Shaping a Nanobody Interface on an Arthrobacter UPF0102 Protein

A tryptophan in a loop was the most distinctive residue of the site examined on the target, the UPF0102 protein E4J89_14925 from Arthrobacter. Beside it lay a strand and an alanine-rich helix. Every structure and binding outcome described here was predicted by computation, and none was measured.

Target sequence: MRAKDELGRRGEEMAAAFLAGAGQRVIDRNWRSPDGELDLITVDGASIVVSEVKTRRSTDYGHPFEAITGAKVRRLRSLGHQWLRDHGMAGTTMRVDAVAVLYGQARWPVIEYLKDVG

Starting nanobody: QVQLVETGGGLVQAGGSLRLSCAASGSTSSIYMMGWFRQAPGKEREFVATIFLAGGPTYYADSVKGRFTISRDNGKNMVYLQMHSLKPEDTAIYYCAAPSFGGKIYGIRPDYWGQGTQVTVSS

Backbone model:
Amino acid sequence: MRAKDELGRRGEEMAAAFLAGAGQRVIDRNWRSPDGELDLITVDGASIVVSEVKTRRSTDYGHPFEAITGAKVRRLRSLGHQWLRDHGMAGTTMRVDAVAVLYGQARWPVIEYLKDVG
Amino acid sequence: QVQLVETGGGLVQAGGSLRLSCAASGSTSSIYMMGWFRQAPGKEREFVATIFLAGGPTYYADSVKGRFTISRDNGKNMVYLQMHSLKPEDTAIYYCAAPSFGGKIYGIRPDYWGQGTQVTVSS
Repeated sequence: MRAKDELGRRGEEMAAAFLAGAGQRVIDRNWRSPDGELDLITVDGASIVVSEVKTRRSTDYGHPFEAITGAKVRRLRSLGHQWLRDHGMAGTTMRVDAVAVLYGQARWPVIEYLKDVG
Repeated sequence: QVQLVETGGGLVQAGGSLRLSCAASGSTSSIYMMGWFRQAPGKEREFVATIFLAGGPTYYADSVKGRFTISRDNGKNMVYLQMHSLKPEDTAIYYCAAPSFGGKIYGIRPDYWGQGTQVTVSS
């Protein structure tokens, strides 16, 4: 029940709205399994997209995508395939994307979006 | 390209209310959120509020939270800023703004700006 703080919750709402504005359809959020969690799952054309969302305050230092390593991407892909199996969609084309949300301190929200990070 | 046009500014007494409107036209599918900035005389332009056009999350500057409400007309390219409990410190030119889907980083600076509408709050 205490999966994330208010900052992260708001960041995921913004990321979901950004992806929807880009033409993707959000079909799942905060999916959990014994092996880990997925932040956002969307449909983009024929593909299922797993989007990892990282949120920072506008005053925080460090780039949000520094924590998205090759190992993390492989983990997200594994969880994404598990999601596909659990939903009867095994074999569907899938990719992993990353969304960074930077907001707060009376500043306009900033989005960085990287398609197909691995 | 996107054009943004603000309306609804004017003179109002402290404690009063105004509703600003922003109409977007042109290549509006190229924008993912719209919002408001304001600039008081002698001050830098500052963020007021924003709304994401799909899904509708909103975000407000602390100075206006609880007094201002941003909203949009579904199916129309219109965004509104409803302002209540206005204070003399809210006096400014209010600008509608939008970023676009360009590059990999969006929203550092809005790509599109309106011409602005004056809001004056008298004591």

Residues were numbered sequentially along each chain, without an antibody scheme. In the starting model, that tryptophan, target W108, was surrounded by binder M33, F37, F47, T50, P99 and P110. The binder's CDR2 lay along the target helix, while CDR3 formed backbone hydrogen bonds with target strand residues I111 and Y113. Each variant was made from, and compared with, the best design so far, called the parent.

G35Y, in CDR1, was predicted to be very harmful. The glycine had only grazed target W108, and with tyrosine the complex could no longer be modelled with confidence. The ring probably competed for the space that the tryptophan occupied.

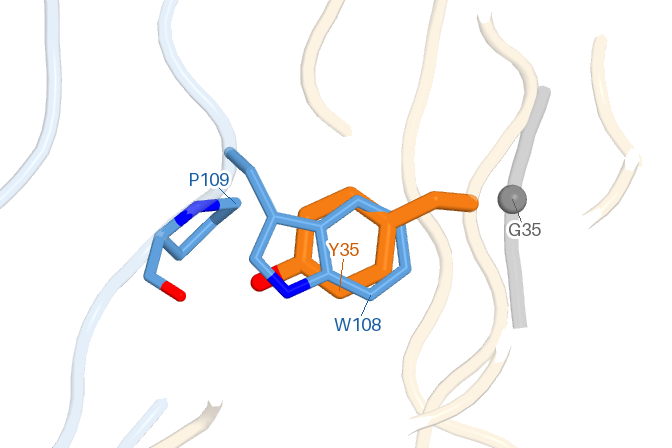
G35Y laid onto the parent's pose near target W108 and P109, with the old residue gray, the new one orange and the target's residues blue. Dashes in these pictures mark polar contacts in a single prediction; some don't hold up in repeat predictions, and the text doesn't count them.

With Y59D, in CDR2, computed binding went down sharply. The tyrosine had rested against target M14, Y103, G104 and P109 and hydrogen-bonded to the G104 backbone. Aspartate merely brushed target R10 and R107, and binder F47, T50 and F52 lost contacts with the target loop. A negative charge near arginines apparently could not replace the ring's packing.

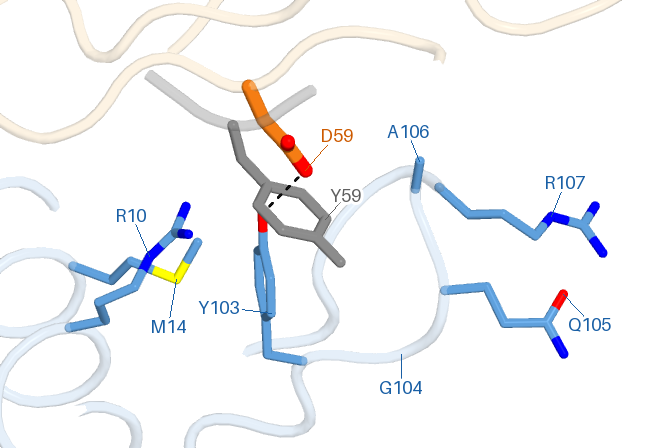
Y59D with target R10, M14, Y103, G104 and R107.

G55L, also in CDR2, was predicted to boost binding. Glycine had made no lasting contact, whereas leucine lay across target A16, A17 and A20. These small side chains offered a flat, nonpolar stretch of helix, and covering it probably outweighed the loss of contact between binder F52 and target P109. This variant became the parent.

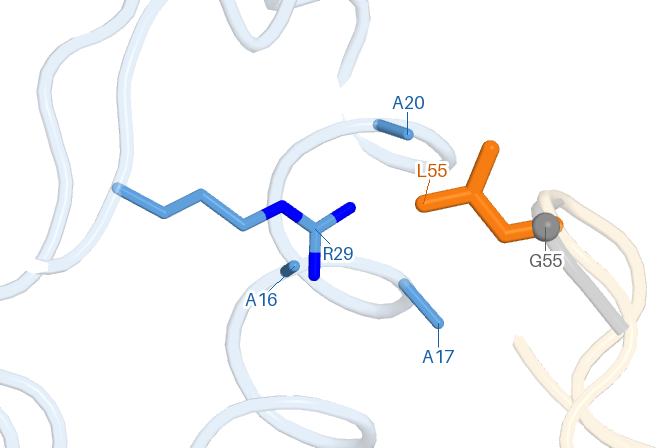
G55L with target A16, A17, A20 and R29.

The CDR3 pair F101P+I108P was predicted to diminish binding greatly. P101 gave up the phenylalanine's contacts with target F18, G21 and A22. Binder I108 had touched target Y61, while its replacement only skimmed target W108 and V110, and binder M33 parted from target P109. Lost packing or a constrained backbone could have been responsible, at either position.

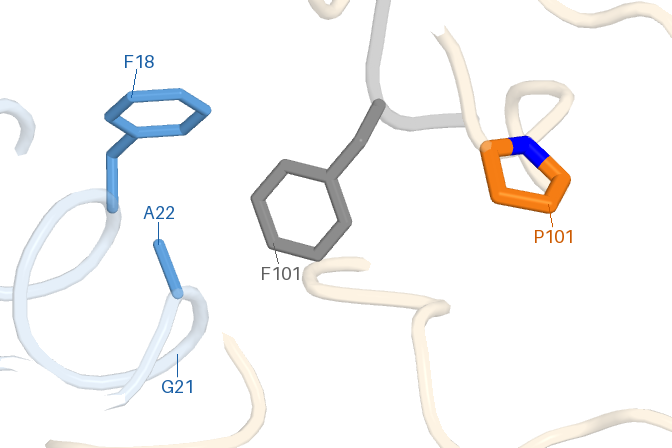
F101P with target F18, G21 and A22.

F101L on its own lowered computed binding. Leucine still reached target F18 and A22 but missed G21, and a contact gained between binder K104 and target L114 did not compensate. In this parent, the broader aromatic ring seemed to cover the end of the helix better.

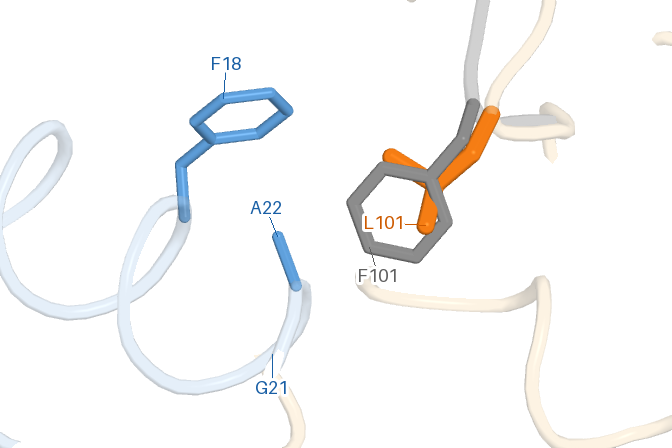
F101L beside target F18, G21 and A22.

G103P, in CDR3, was predicted to be harmful. Neither residue held a steady contact with the target, so the contacts did not explain the result. Proline may have restricted the backbone just before the segment that paired with the target strand.

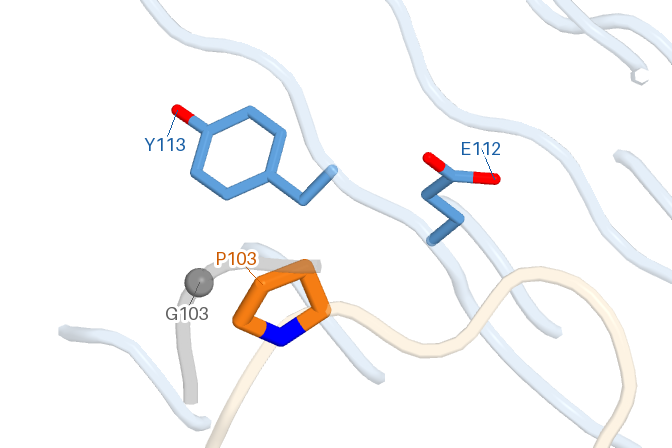
G103P with target E112 and Y113.

Computed binding fell steeply with A54N, in CDR2. Alanine had sat against target A20, and asparagine touched both A20 and G21. Elsewhere, binder K104 gained target L114 and binder M33 lost target P109. A larger, polar amide was probably ill suited to this close, nonpolar spot, where it would shed water without finding a hydrogen-bond partner.

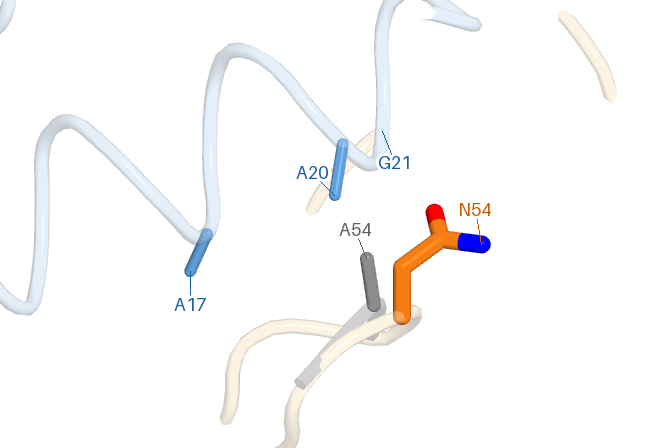
A54N with target A17, A20 and G21.

P99N, in CDR3, was predicted to be helpful and was carried forward with G55L. Both proline and asparagine lay against target W108, so the contacts offered no explanation. Removing the proline ring may have let the loop settle more comfortably around the tryptophan.

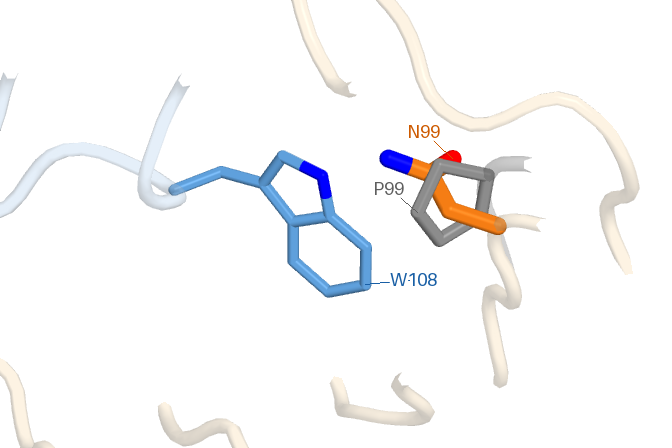
P99N beside target W108.

Y32W, in CDR1, left computed binding about the same and was not kept. Tryptophan retained the tyrosine's contact with target F18 and added target I111, but binder F52 lost its own contact with I111. The larger ring seemed simply to redistribute the packing.

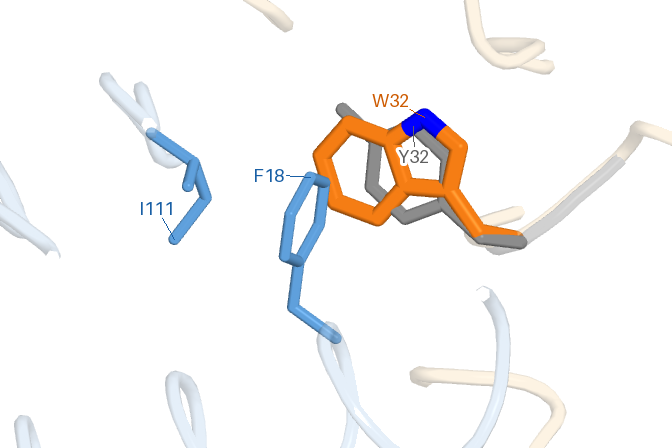
Y32W with target F18 and I111.

Y32N+A54G, spanning CDR1 and CDR2, was predicted to be severely harmful. In the parent, these positions had met target F18 and A20, respectively, but the variant had no reliable placement on the target. Both mutations removed nonpolar surface facing the helix, a plausible cause, although their effects could not be separated.

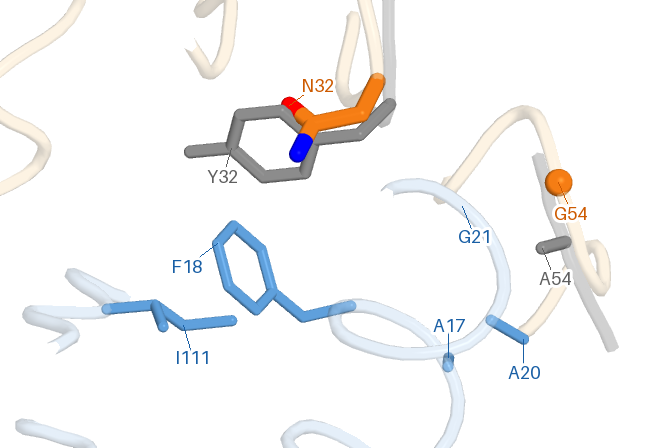
Y32N+A54G with target A17, F18, A20, G21 and I111.

K104R, in CDR3, was predicted to be harmless but brought no clear gain, and the parent stood. Arginine preserved the backbone hydrogen bond with target Y113, added packing against target E112 and L114, and formed a salt bridge with E112. Surface ion pairs compete with water, which may be why this one counted for so little.

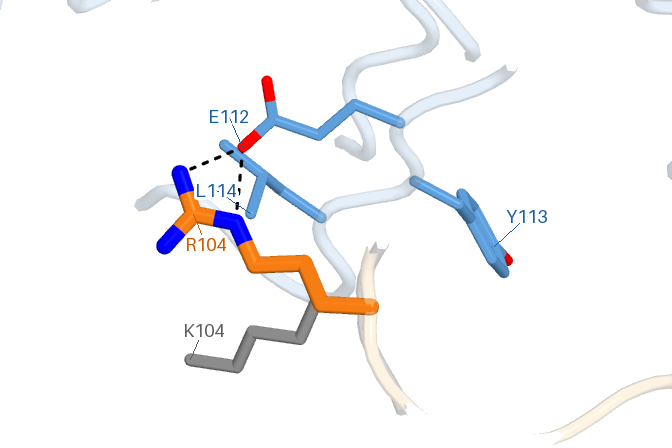
K104R with target E112, Y113 and L114.

T50P, in CDR2, was predicted to diminish binding. Like threonine, proline touched target W108 and P109, but other contacts shifted. Binder A54 moved from target A20 to A17, binder L55 exchanged target A16 and A20 for E13, and binder F47 gained target Q105. Proline, which lacks a backbone hydrogen-bond donor, may have distorted CDR2 and drawn it off part of the alanine patch.

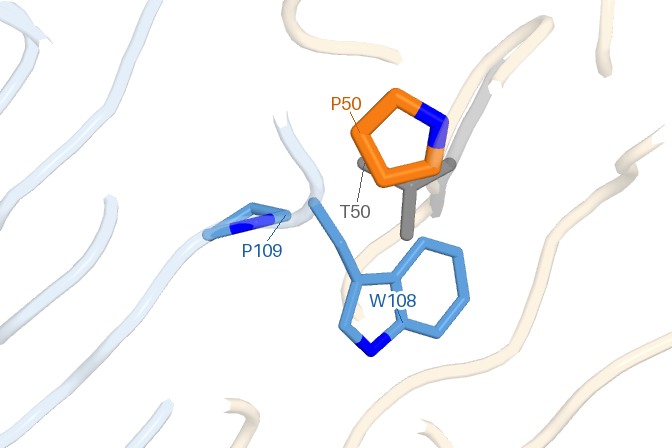
T50P with target W108 and P109.

Computed binding went down with Y59R. Arginine kept the contacts with target M14 and Y103, lost G104, and both touched R107 and hydrogen-bonded to its backbone. It also placed a positive charge near target R10, where repulsion was likely. Together with Y59D, this suggested that a neutral aromatic suited the position better than either charge.

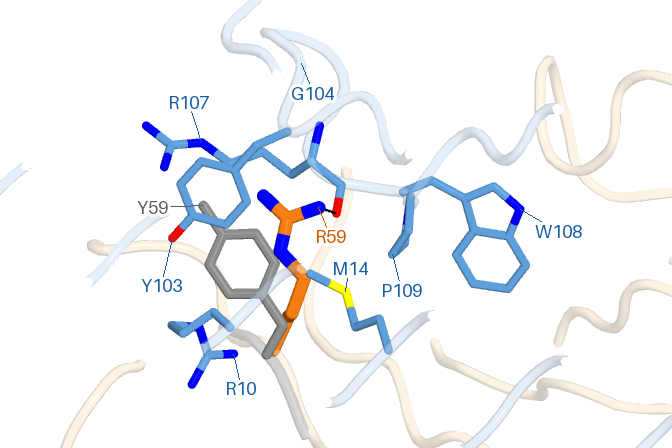
Y59R with target R10, M14, Y103, G104 and R107.

P57V+F101L, in CDR2 and CDR3, raised computed binding and became the parent. Valine kept the proline's contacts with target E13 and A17 and added M14. L101 again held target F18 and A22 without G21, while binder F52 traded target I111 for F18. Fuller nonpolar packing along the helix was a plausible reason. F101L had been unfavorable in an earlier parent, but P57V was never tried alone, so the gain could be assigned only to the pair.

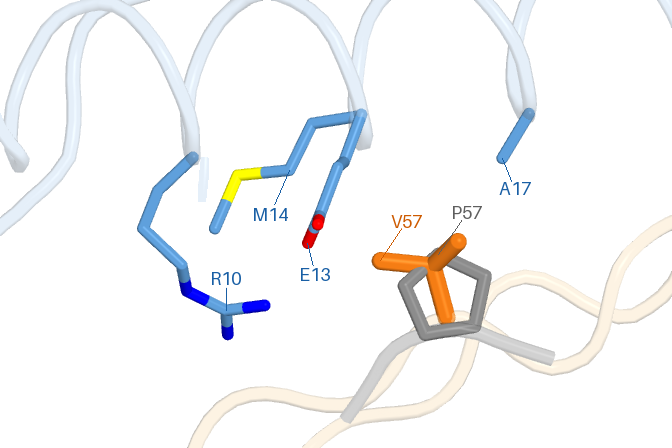
P57V with target R10, E13, M14 and A17.

S30N+I108D made little difference to computed binding and was not adopted. Binder position 30, in CDR1, had no stable target contact in either form. In CDR3, D108 lost the isoleucine's backbone hydrogen bond to target R107 and only brushed V110, while binder Y59 regained target P109. These small changes may have cancelled out.

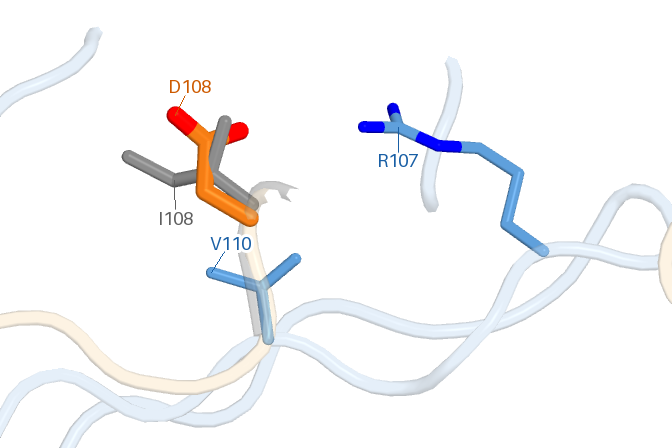
I108D with target R107 and V110.

F52W+R109F, in CDR2 and CDR3, was predicted to diminish binding greatly. W52 kept the phenylalanine's contacts with target M14, A17, F18 and P109 and added I111, while binder position 109 stayed at the fringe of target W108. The contacts did not account for the drop. Crowding by the larger ring and loss of the arginine were both possible causes.

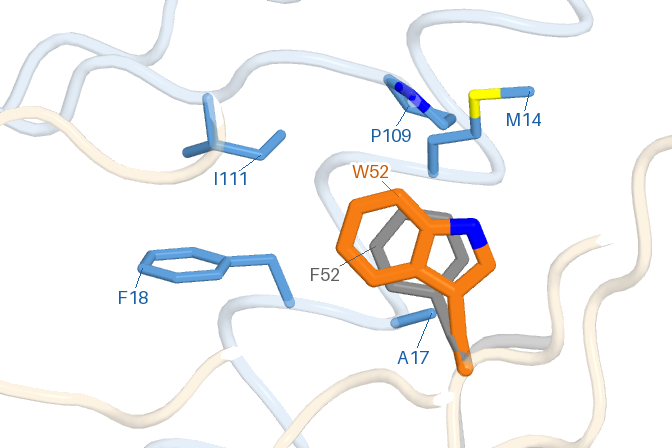
F52W with target M14, A17, F18, P109 and I111.

K104H was predicted to be harmless, with no real benefit, so lysine stayed. Histidine made the same backbone hydrogen bond with target Y113 and the same contact with target L114. As with K104R, the backbone appeared to matter more here than the side chain.

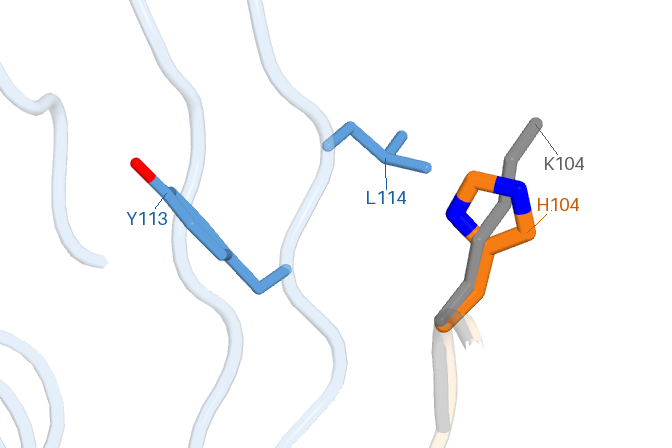
K104H with target Y113 and L114.

With M33W+A54L, in CDR1 and CDR2, computed binding dropped sharply. M33 had lain against target W108 and P109, and A54 against target A20, but no dependable model of the variant complex emerged. Either enlarged side chain might have overfilled a closely fitted space.

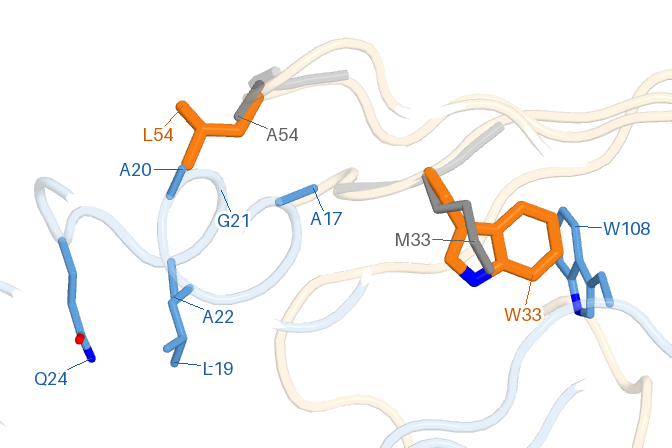
M33W+A54L laid onto the parent's pose, with target A17, A20, G21 and W108.

The best design overall therefore carried G55L+P57V+P99N+F101L. Its predicted binding was far better than that of the starting nanobody, and its interface was modelled with confidence.

Final nanobody: QVQLVETGGGLVQAGGSLRLSCAASGSTSSIYMMGWFRQAPGKEREFVATIFLALGVTYYADSVKGRFTISRDNGKNMVYLQMHSLKPEDTAIYYCAANSLGGKIYGIRPDYWGQGTQVTVSS

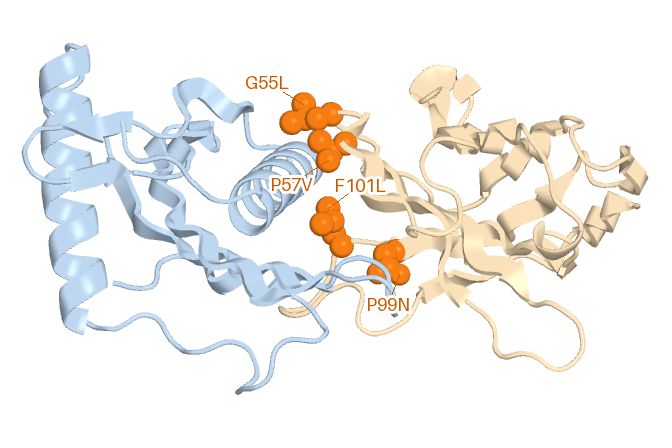
The whole final complex, with the target pale blue, the binder pale orange and the side chains that differ from the start as orange spheres.

Taken together, the predictions favored a binder that enclosed target W108 without crowding it. Binder M33, F37, F47, T50, A97, N99 and P110 formed this largely nonpolar pocket, with asparagine preferred to proline at 99 and glycine apparently leaving room at 35. Along the target helix, the favored binder had aromatics at 32 and 52, a small alanine at 54, leucine at 55 over the alanine patch, and valine at 57 combined with leucine at 101. A tyrosine at binder position 59 bridged the target's helix and loop. The target strand was held through the backbones of binder K104 and Y106, and lysine, arginine and histidine served about equally at 104.

The predictions argued against charge at binder position 59, bulk at 35, asparagine at 54, and proline at 50 or 103. They also disfavored the pairs F101P+I108P, Y32N+A54G, F52W+R109F and M33W+A54L, without singling out either member. Extra contacts alone did not ensure better computed binding. The clearest gain came from covering open nonpolar surface on the helix while leaving the tryptophan pocket and the strand pairing intact.